The starting design is a 118-residue nanobody modelled against a galectin from Bacteroidia, possibly a single domain of that protein.

Target sequence: MVLSFNQNFPEKIINGTKIHTIHQDTTGRWKAGMKIQFATGARTEAYNQFHEAECTGVQDIEIRYTDMRGAVEIYIDGKHLGTWHRFMPPRSVNVADVLRLAVNDGFEGVTEFLNWFQRDFKGKVIHWTDVRY

Starting nanobody: EVQLQESGGGLVQAGGSLRLSCAASGSGLRIKMMGWYRQAPGKQREVVAVITSGGSTYYVDSVKGRFTISRDNAKNTVYLQMNSLKPEDTAVYYCNVYVYGSGPSDEWGKGTLVTVSS

Predicted structure:
Amino acid sequence: MVLSFNQNFPEKIINGTKIHTIHQDTTGRWKAGMKIQFATGARTEAYNQFHEAECTGVQDIEIRYTDMRGAVEIYIDGKHLGTWHRFMPPRSVNVADVLRLAVNDGFEGVTEFLNWFQRDFKGKVIHWTDVRY
Amino acid sequence: EVQLQESGGGLVQAGGSLRLSCAASGSGLRIKMMGWYRQAPGKQREVVAVITSGGSTYYVDSVKGRFTISRDNAKNTVYLQMNSLKPEDTAVYYCNVYVYGSGPSDEWGKGTLVTVSS
């Protein structure tokens, strides 16, 4: 199956900086053992497959903006991964786990990650390594 | 194999400063992230500060403005400058290096004790 990416991700996928992707996958089509075809320009004439790997697993992700205090909550497989406070000092723990999620998804940090995921999001983390959250 | 060499811990009076260092070495070492964690007696290990390979920094709220994380990419070394130390900062401080391999993994230092007396 094909995963399509922005032009800034191919090098990061090839060099192992980006080790998973976060995709809506509302019908649950991705499963462990499936072949991933990494592409740019999917569903266009500029289609280009640049890499391939095997899906090693899928985890549920939810990003909740609780924006009364600038807090963003992240859940993996229904469990609280961590909370990022944008405007107020956080009391929540697991800031490091949110950072790992962002860096492993190919972002420099949580700020860049949240600039990409700017609102409530529900979907899947599609893995091609053995890293799990 | 990755080796971590921590230094800079010790006993200091409240209001004082310490600088922690952690040098990472190993064949083919690729580092995604470096950081400092701490564990006080009877508490869970908590993140103190993290720095990404691109230089982005993150701090737990209780140390913001007092602690500064930095790195020397040429030496694969992370530093924690700890100013205005408080008795509440007393803990074992652990270096963490998040390295890439067949998938990313954590490498942990043995820890260095920081004791802040009142």

Numbering runs sequentially along each chain, not by an antibody scheme. All structures and effects described here are computed predictions, untested by experiment.

The nanobody sits over a helical stretch of the target. Its Met33, Val50 and Tyr58 gather around target Leu99, while its Tyr37, Asn96, Tyr98 and Asp106 surround target Arg100. Binder Arg30, Lys32 and Tyr100 meet the target's Asn15 to Thr17 segment, and binder Pro104 rests against target Ile19 and Val131. Each candidate is built on the current lead, initially this design.

## Candidate 1: R30Q

Under R30Q, predicted affinity for the target drops sharply. Binder Arg30, in CDR1, hydrogen-bonds to the backbone of target Asn15; with glutamine, the complex cannot be modelled reliably. The shorter, neutral side chain may be unable to stand in for arginine, which stays.

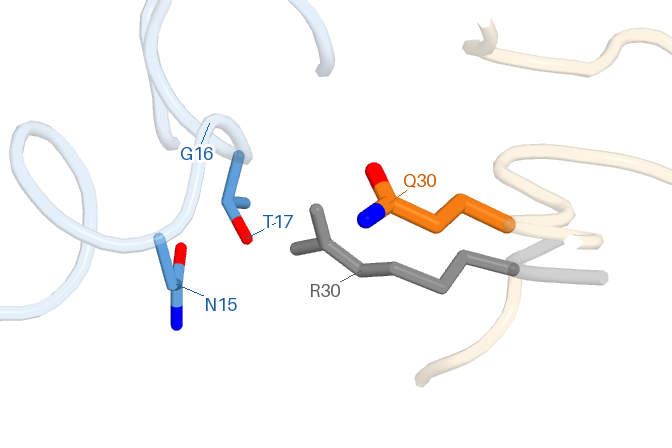
R30Q near target Asn15, Gly16 and Thr17, with the old side chain gray, the new one orange and target residues blue. Here and below, any dashes link polar atoms that lie close in one sampled model; the description keeps to bonds found in a majority of the models.

## Candidate 2: S56I and Y100P

Modelling places S56I with Y100P far below the current lead, and both are dropped. In CDR2, Ser56 only grazes target Glu108, while CDR3 Tyr100 lies against target Gly16. No dependable pose emerges. Proline may distort CDR3 as well as remove the aromatic ring, but the two replacements cannot be judged separately.

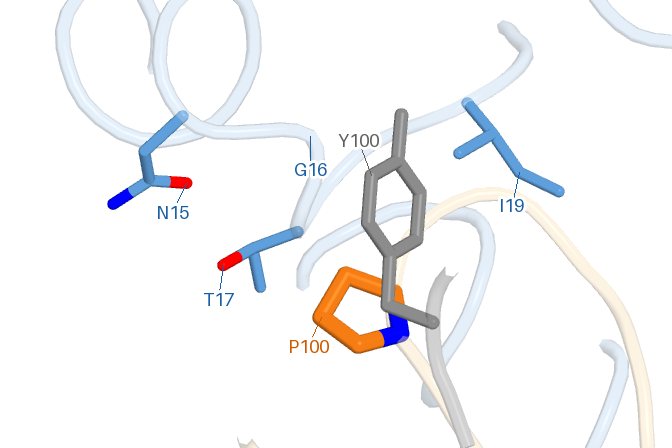
Y100P laid onto the earlier pose, beside target Asn15, Gly16, Thr17 and Ile19.

## Candidate 3: G103P

The binder bearing G103P is predicted to engage the target far more tightly than the current lead does. Gly103 in CDR3 hardly reaches target Thr129, whereas proline settles against target Val131. Its ring adds nonpolar surface and may also stiffen the loop in a useful shape. G103P is carried forward.

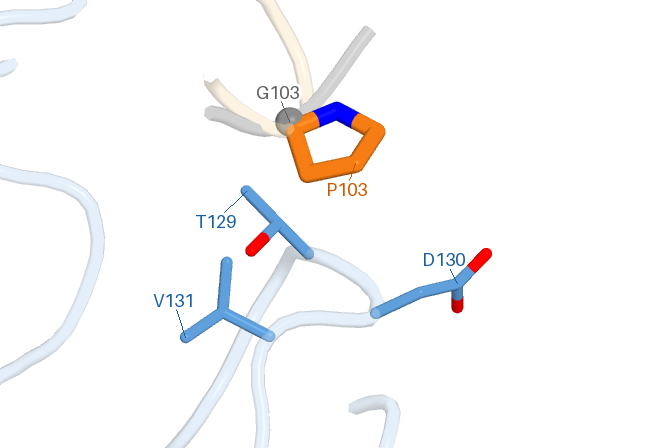
G103P with target Thr129, Asp130 and Val131.

## Candidate 4: Y58I

Y58I is expected to give a better binder than the current lead. In CDR2, isoleucine keeps tyrosine's contacts with target Trp84, Val95 and Leu99 and adds Ala96, but gives up both packing and a backbone hydrogen bond at target Val110. Binder Ser56 gains a hydrogen bond to the backbone of target Glu108. A compact, branched side chain may fit this hydrophobic patch better. Y58I is kept.

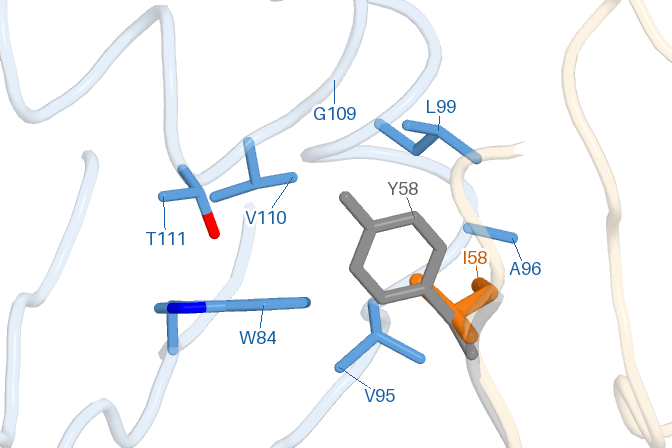
Y58I among target Trp84, Val95, Ala96, Leu99 and Val110.

## Candidate 5: V50D and P104I

Under V50D and P104I, computed affinity moves steeply downward. CDR2 Val50 normally touches target Leu99, and CDR3 Pro104 touches target Ile19; the variant has no trustworthy placement. A charge beside leucine, a loosened loop or both could be responsible. Neither replacement is retained.

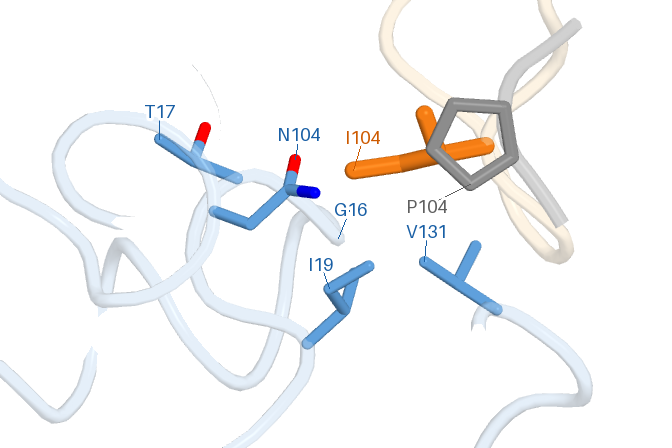
P104I with target Gly16, Thr17, Ile19, Asn104 and Val131.

## Candidate 6: M33L and Y59E

With M33L and Y59E together, predicted affinity goes up. In CDR1, Leu33 keeps methionine's contact with target Leu99 and trades target Arg100 for Val103, a nonpolar partner. CDR2 position 59 stays peripheral, shifting from target Val95 toward Pro89 and Pro90.

Framework Glu46 and Val47 now reach target Ser92, although binder Thr52 and Ser56 lose hydrogen bonds to the target's Glu108 backbone and binder Ile58 leaves target Ala96. Neither replacement can take sole credit, and both join the lead.

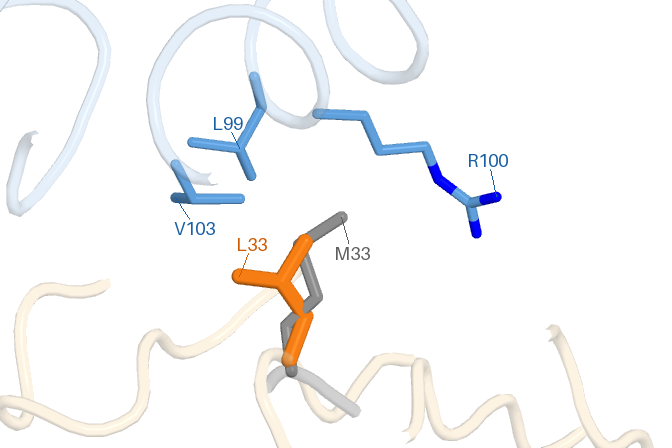
M33L with target Leu99, Arg100 and Val103.

## Candidate 7: Y98M

The prediction puts Y98M far below the current lead. CDR3 Tyr98 lies against target Arg100 and Asn104 and hydrogen-bonds to the latter; methionine keeps only the Arg100 contact. Binder Lys32 gains contact with target Val103, but binder Tyr100 loses its bond to target Thr17 and binder Pro103 leaves target Val131. Tyrosine, which may brace the wider loop, stays.

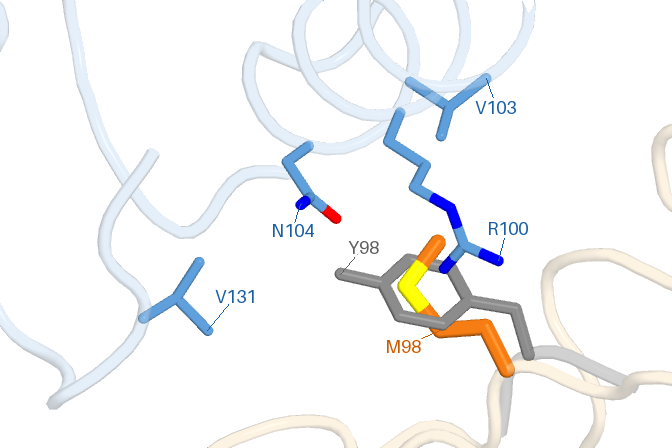
Y98M with target Arg100, Val103, Asn104 and Val131.

## Candidate 8: G54L and P104G

The binder bearing G54L and P104G is modelled as holding the target much less tightly than the current lead does. Leu54 in CDR2 firms up a marginal contact with target Glu108, but CDR3 Gly104 loses proline's packing against target Ile19 and only brushes Val131. Lost surface and rigidity are plausible causes, though leucine may contribute. Both are discarded.

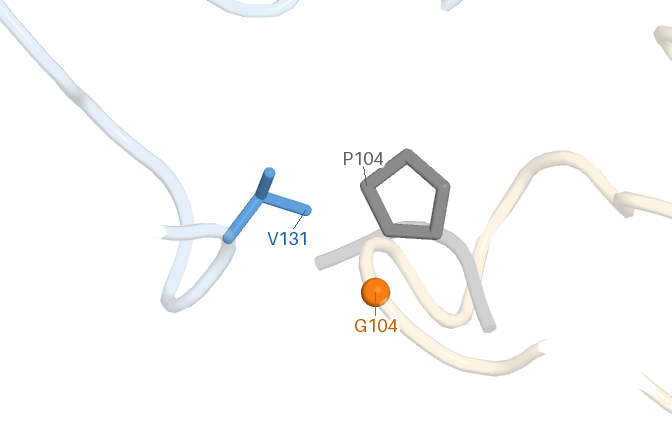
P104G beside target Val131, with the old binder laid onto the new pose.

## Candidate 9: G55K

G55K is predicted to be about on par with the current lead. Glycine and lysine at this CDR2 position both merely skirt target Glu108, and no salt bridge appears despite the opposite charges. The lead is unchanged.

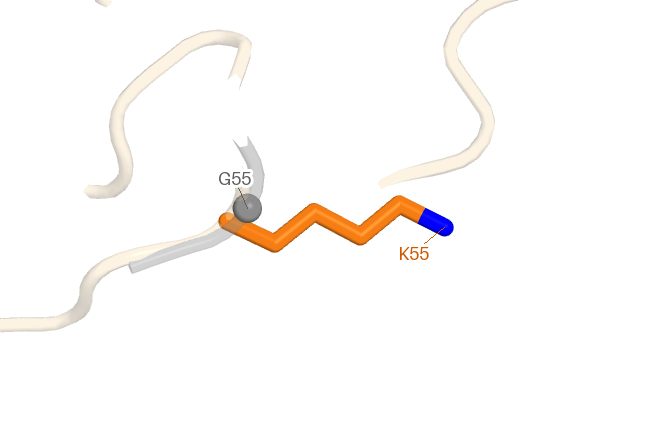
G55K, with no target residue close enough to be drawn.

## Candidate 10: N96A

Under N96A, the binder's computed affinity falls a long way. CDR3 Asn96 hydrogen-bonds to target Arg100, which alanine's methyl group cannot do. Binder Glu46 also loses its hold on target Ser92, and binder Thr52 its packing against target Glu108, suggesting that the bond helps seat the whole nanobody. Asparagine stays.

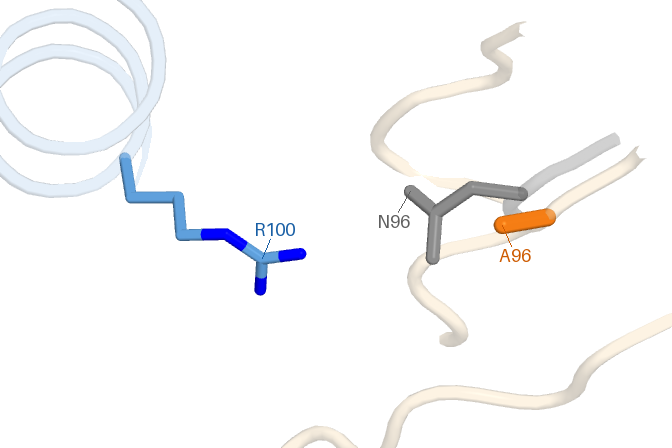
N96A with target Arg100.

## Candidate 11: P103L

With P103L, expected affinity for the target goes down sharply. CDR3 Pro103 rests against target Asp130 and Val131, while the leucine variant yields no reliable pose. Since leucine is also nonpolar, proline's shape or backbone constraint probably matters here. Proline is retained.

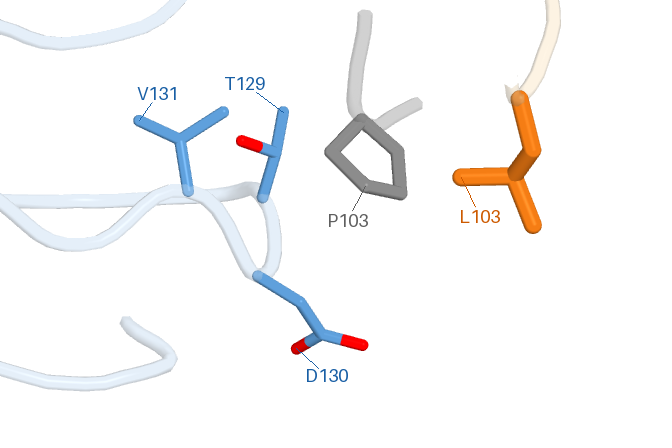
P103L laid onto the earlier pose, beside target Thr129, Asp130 and Val131.

## Candidate 12: E59R

Modelling places E59R roughly level with the current lead. Either side chain sits at the fringe of the interface, near target Pro90. Framework Glu46 and Val47 lose target Ser92, while binder Thr52 and Ile58 pick up target Leu99 and Ala96 respectively. The sign of the charge seems to matter little, and glutamate stays.

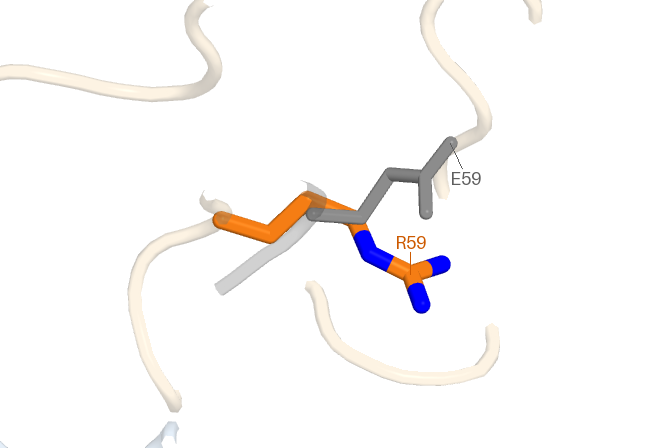
E59R, with no target residue near enough to be shown.

## Candidate 13: Y98D

The binder bearing Y98D is predicted to engage far less tightly than the current lead does. Aspartate might in principle pair with target Arg100, but no credible complex emerges. It probably lacks the reach and flat surface with which tyrosine spans target Arg100 and Asn104. The replacement is dropped.

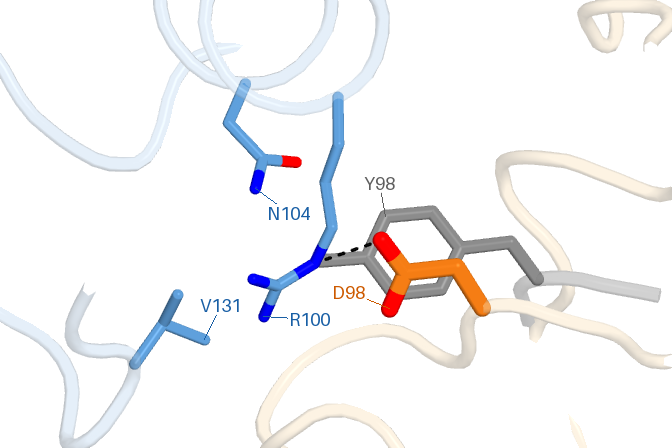
Y98D with target Arg100, Asn104 and Val131.

## Candidate 14: P104W

P104W is expected to make a much poorer binder than the current lead. Proline fits against target Ile19 and Val131, whereas the tryptophan variant cannot be placed with confidence. The large ring may crowd the site, or CDR3 may need proline's constraint. The lead stands.

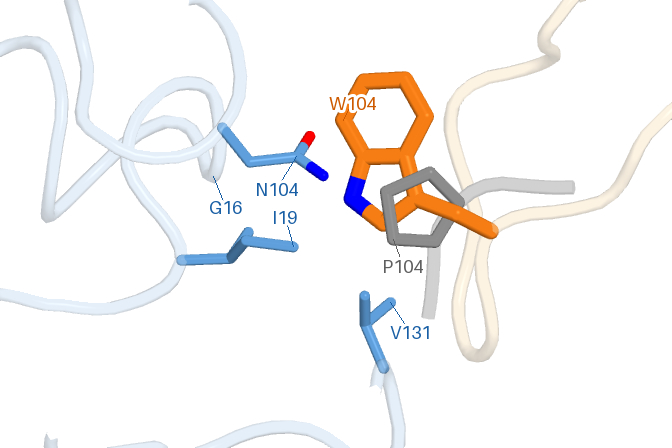
P104W with target Gly16, Ile19, Asn104 and Val131.

## Candidate 15: R30N

Under R30N, modelled affinity moves downward. Asparagine loses arginine's hydrogen bond to the target's Asn15 backbone and finds no lasting contact, probably because it is too short. Binder Tyr98 and Pro103 also lose packing against target Asn104 and Val131 respectively. Arginine is kept.

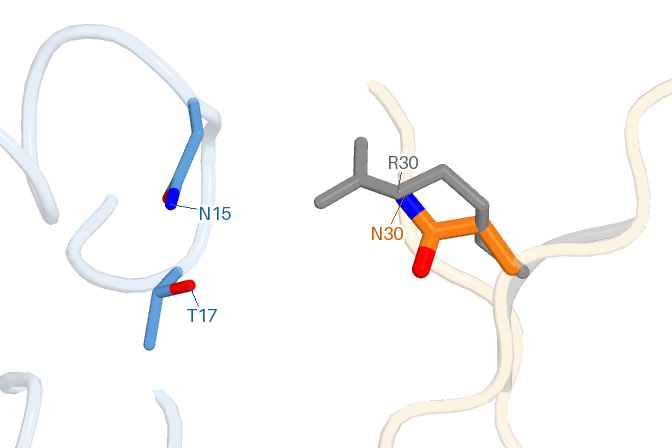
R30N with target Asn15 and Thr17.

## Candidate 16: I58F

With I58F, predicted affinity for the target declines. Phenylalanine retains target Trp84 and Pro90 and adds Pro89 and Val95, but loses Leu99. That loss may not be the whole reason, since the less favored tyrosine does reach Leu99; an aromatic ring may simply fit less well. Isoleucine stays.

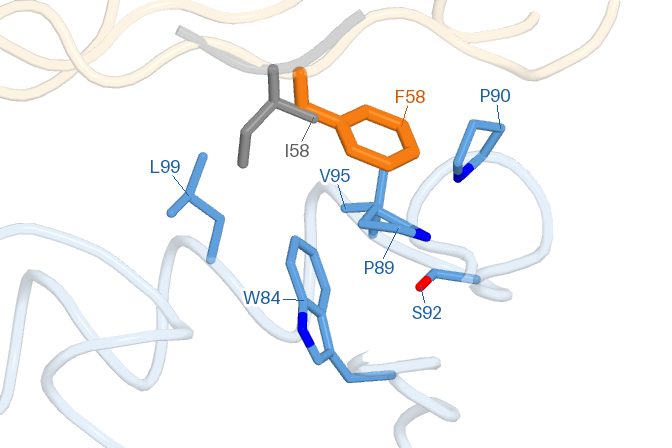
I58F among target Trp84, Pro89, Pro90, Val95 and Leu99.

## Candidate 17: R30Y

The prediction sets R30Y far below the current lead. Tyrosine makes no stable contact in place of the bond to target Asn15, so bulk appears to be no substitute for arginine's flexible, charged reach. Packing also lapses between binder Glu46, Val60 and Pro103 and target Ser92, Arg91 and Val131 respectively. R30Y is not kept.

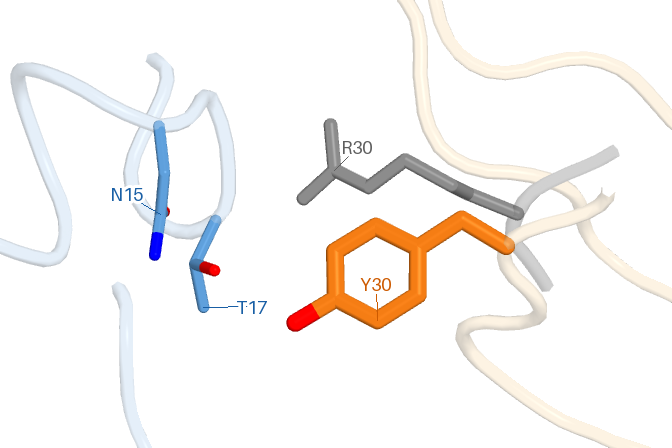
R30Y with target Asn15 and Thr17.

## The resulting design and the target's preferences

The best design is candidate 6, which carries M33L, Y58I, Y59E and G103P. It is predicted to bind far better than the start, and its interface is modelled with confidence.

Final nanobody: EVQLQESGGGLVQAGGSLRLSCAASGSGLRIKLMGWYRQAPGKQREVVAVITSGGSTIEVDSVKGRFTISRDNAKNTVYLQMNSLKPEDTAVYYCNVYVYGSPPSDEWGKGTLVTVSS

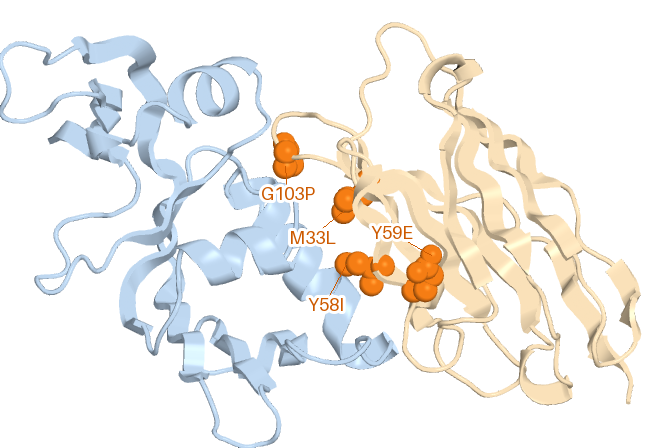
The final complex, with the target pale blue, the binder pale orange and side chains that differ from the start as orange spheres.

The predictions favor keeping the binder's polar anchors: Arg30 for the target's Asn15 backbone, Asn96 for target Arg100, and Tyr98 across target Arg100 and Asn104. Binder Asp106 and Asp61 add salt bridges to target Arg100 and Arg91 respectively, though no candidate varies them.

Around target Leu99, the favored binder surface is aliphatic. Ile58 is preferred to tyrosine or phenylalanine, while support for Leu33 and Val50 comes only from paired replacements. Facing target Ile19 and Val131, the predictions favor proline at both binder positions 103 and 104.

Binder positions 55 and 59 tolerate a positive charge without evident gain. The changes to avoid, on these predictions, are shortening or swapping the polar anchors, restoring an aromatic ring at binder position 58, and exchanging either CDR3 proline for something bulkier or more flexible.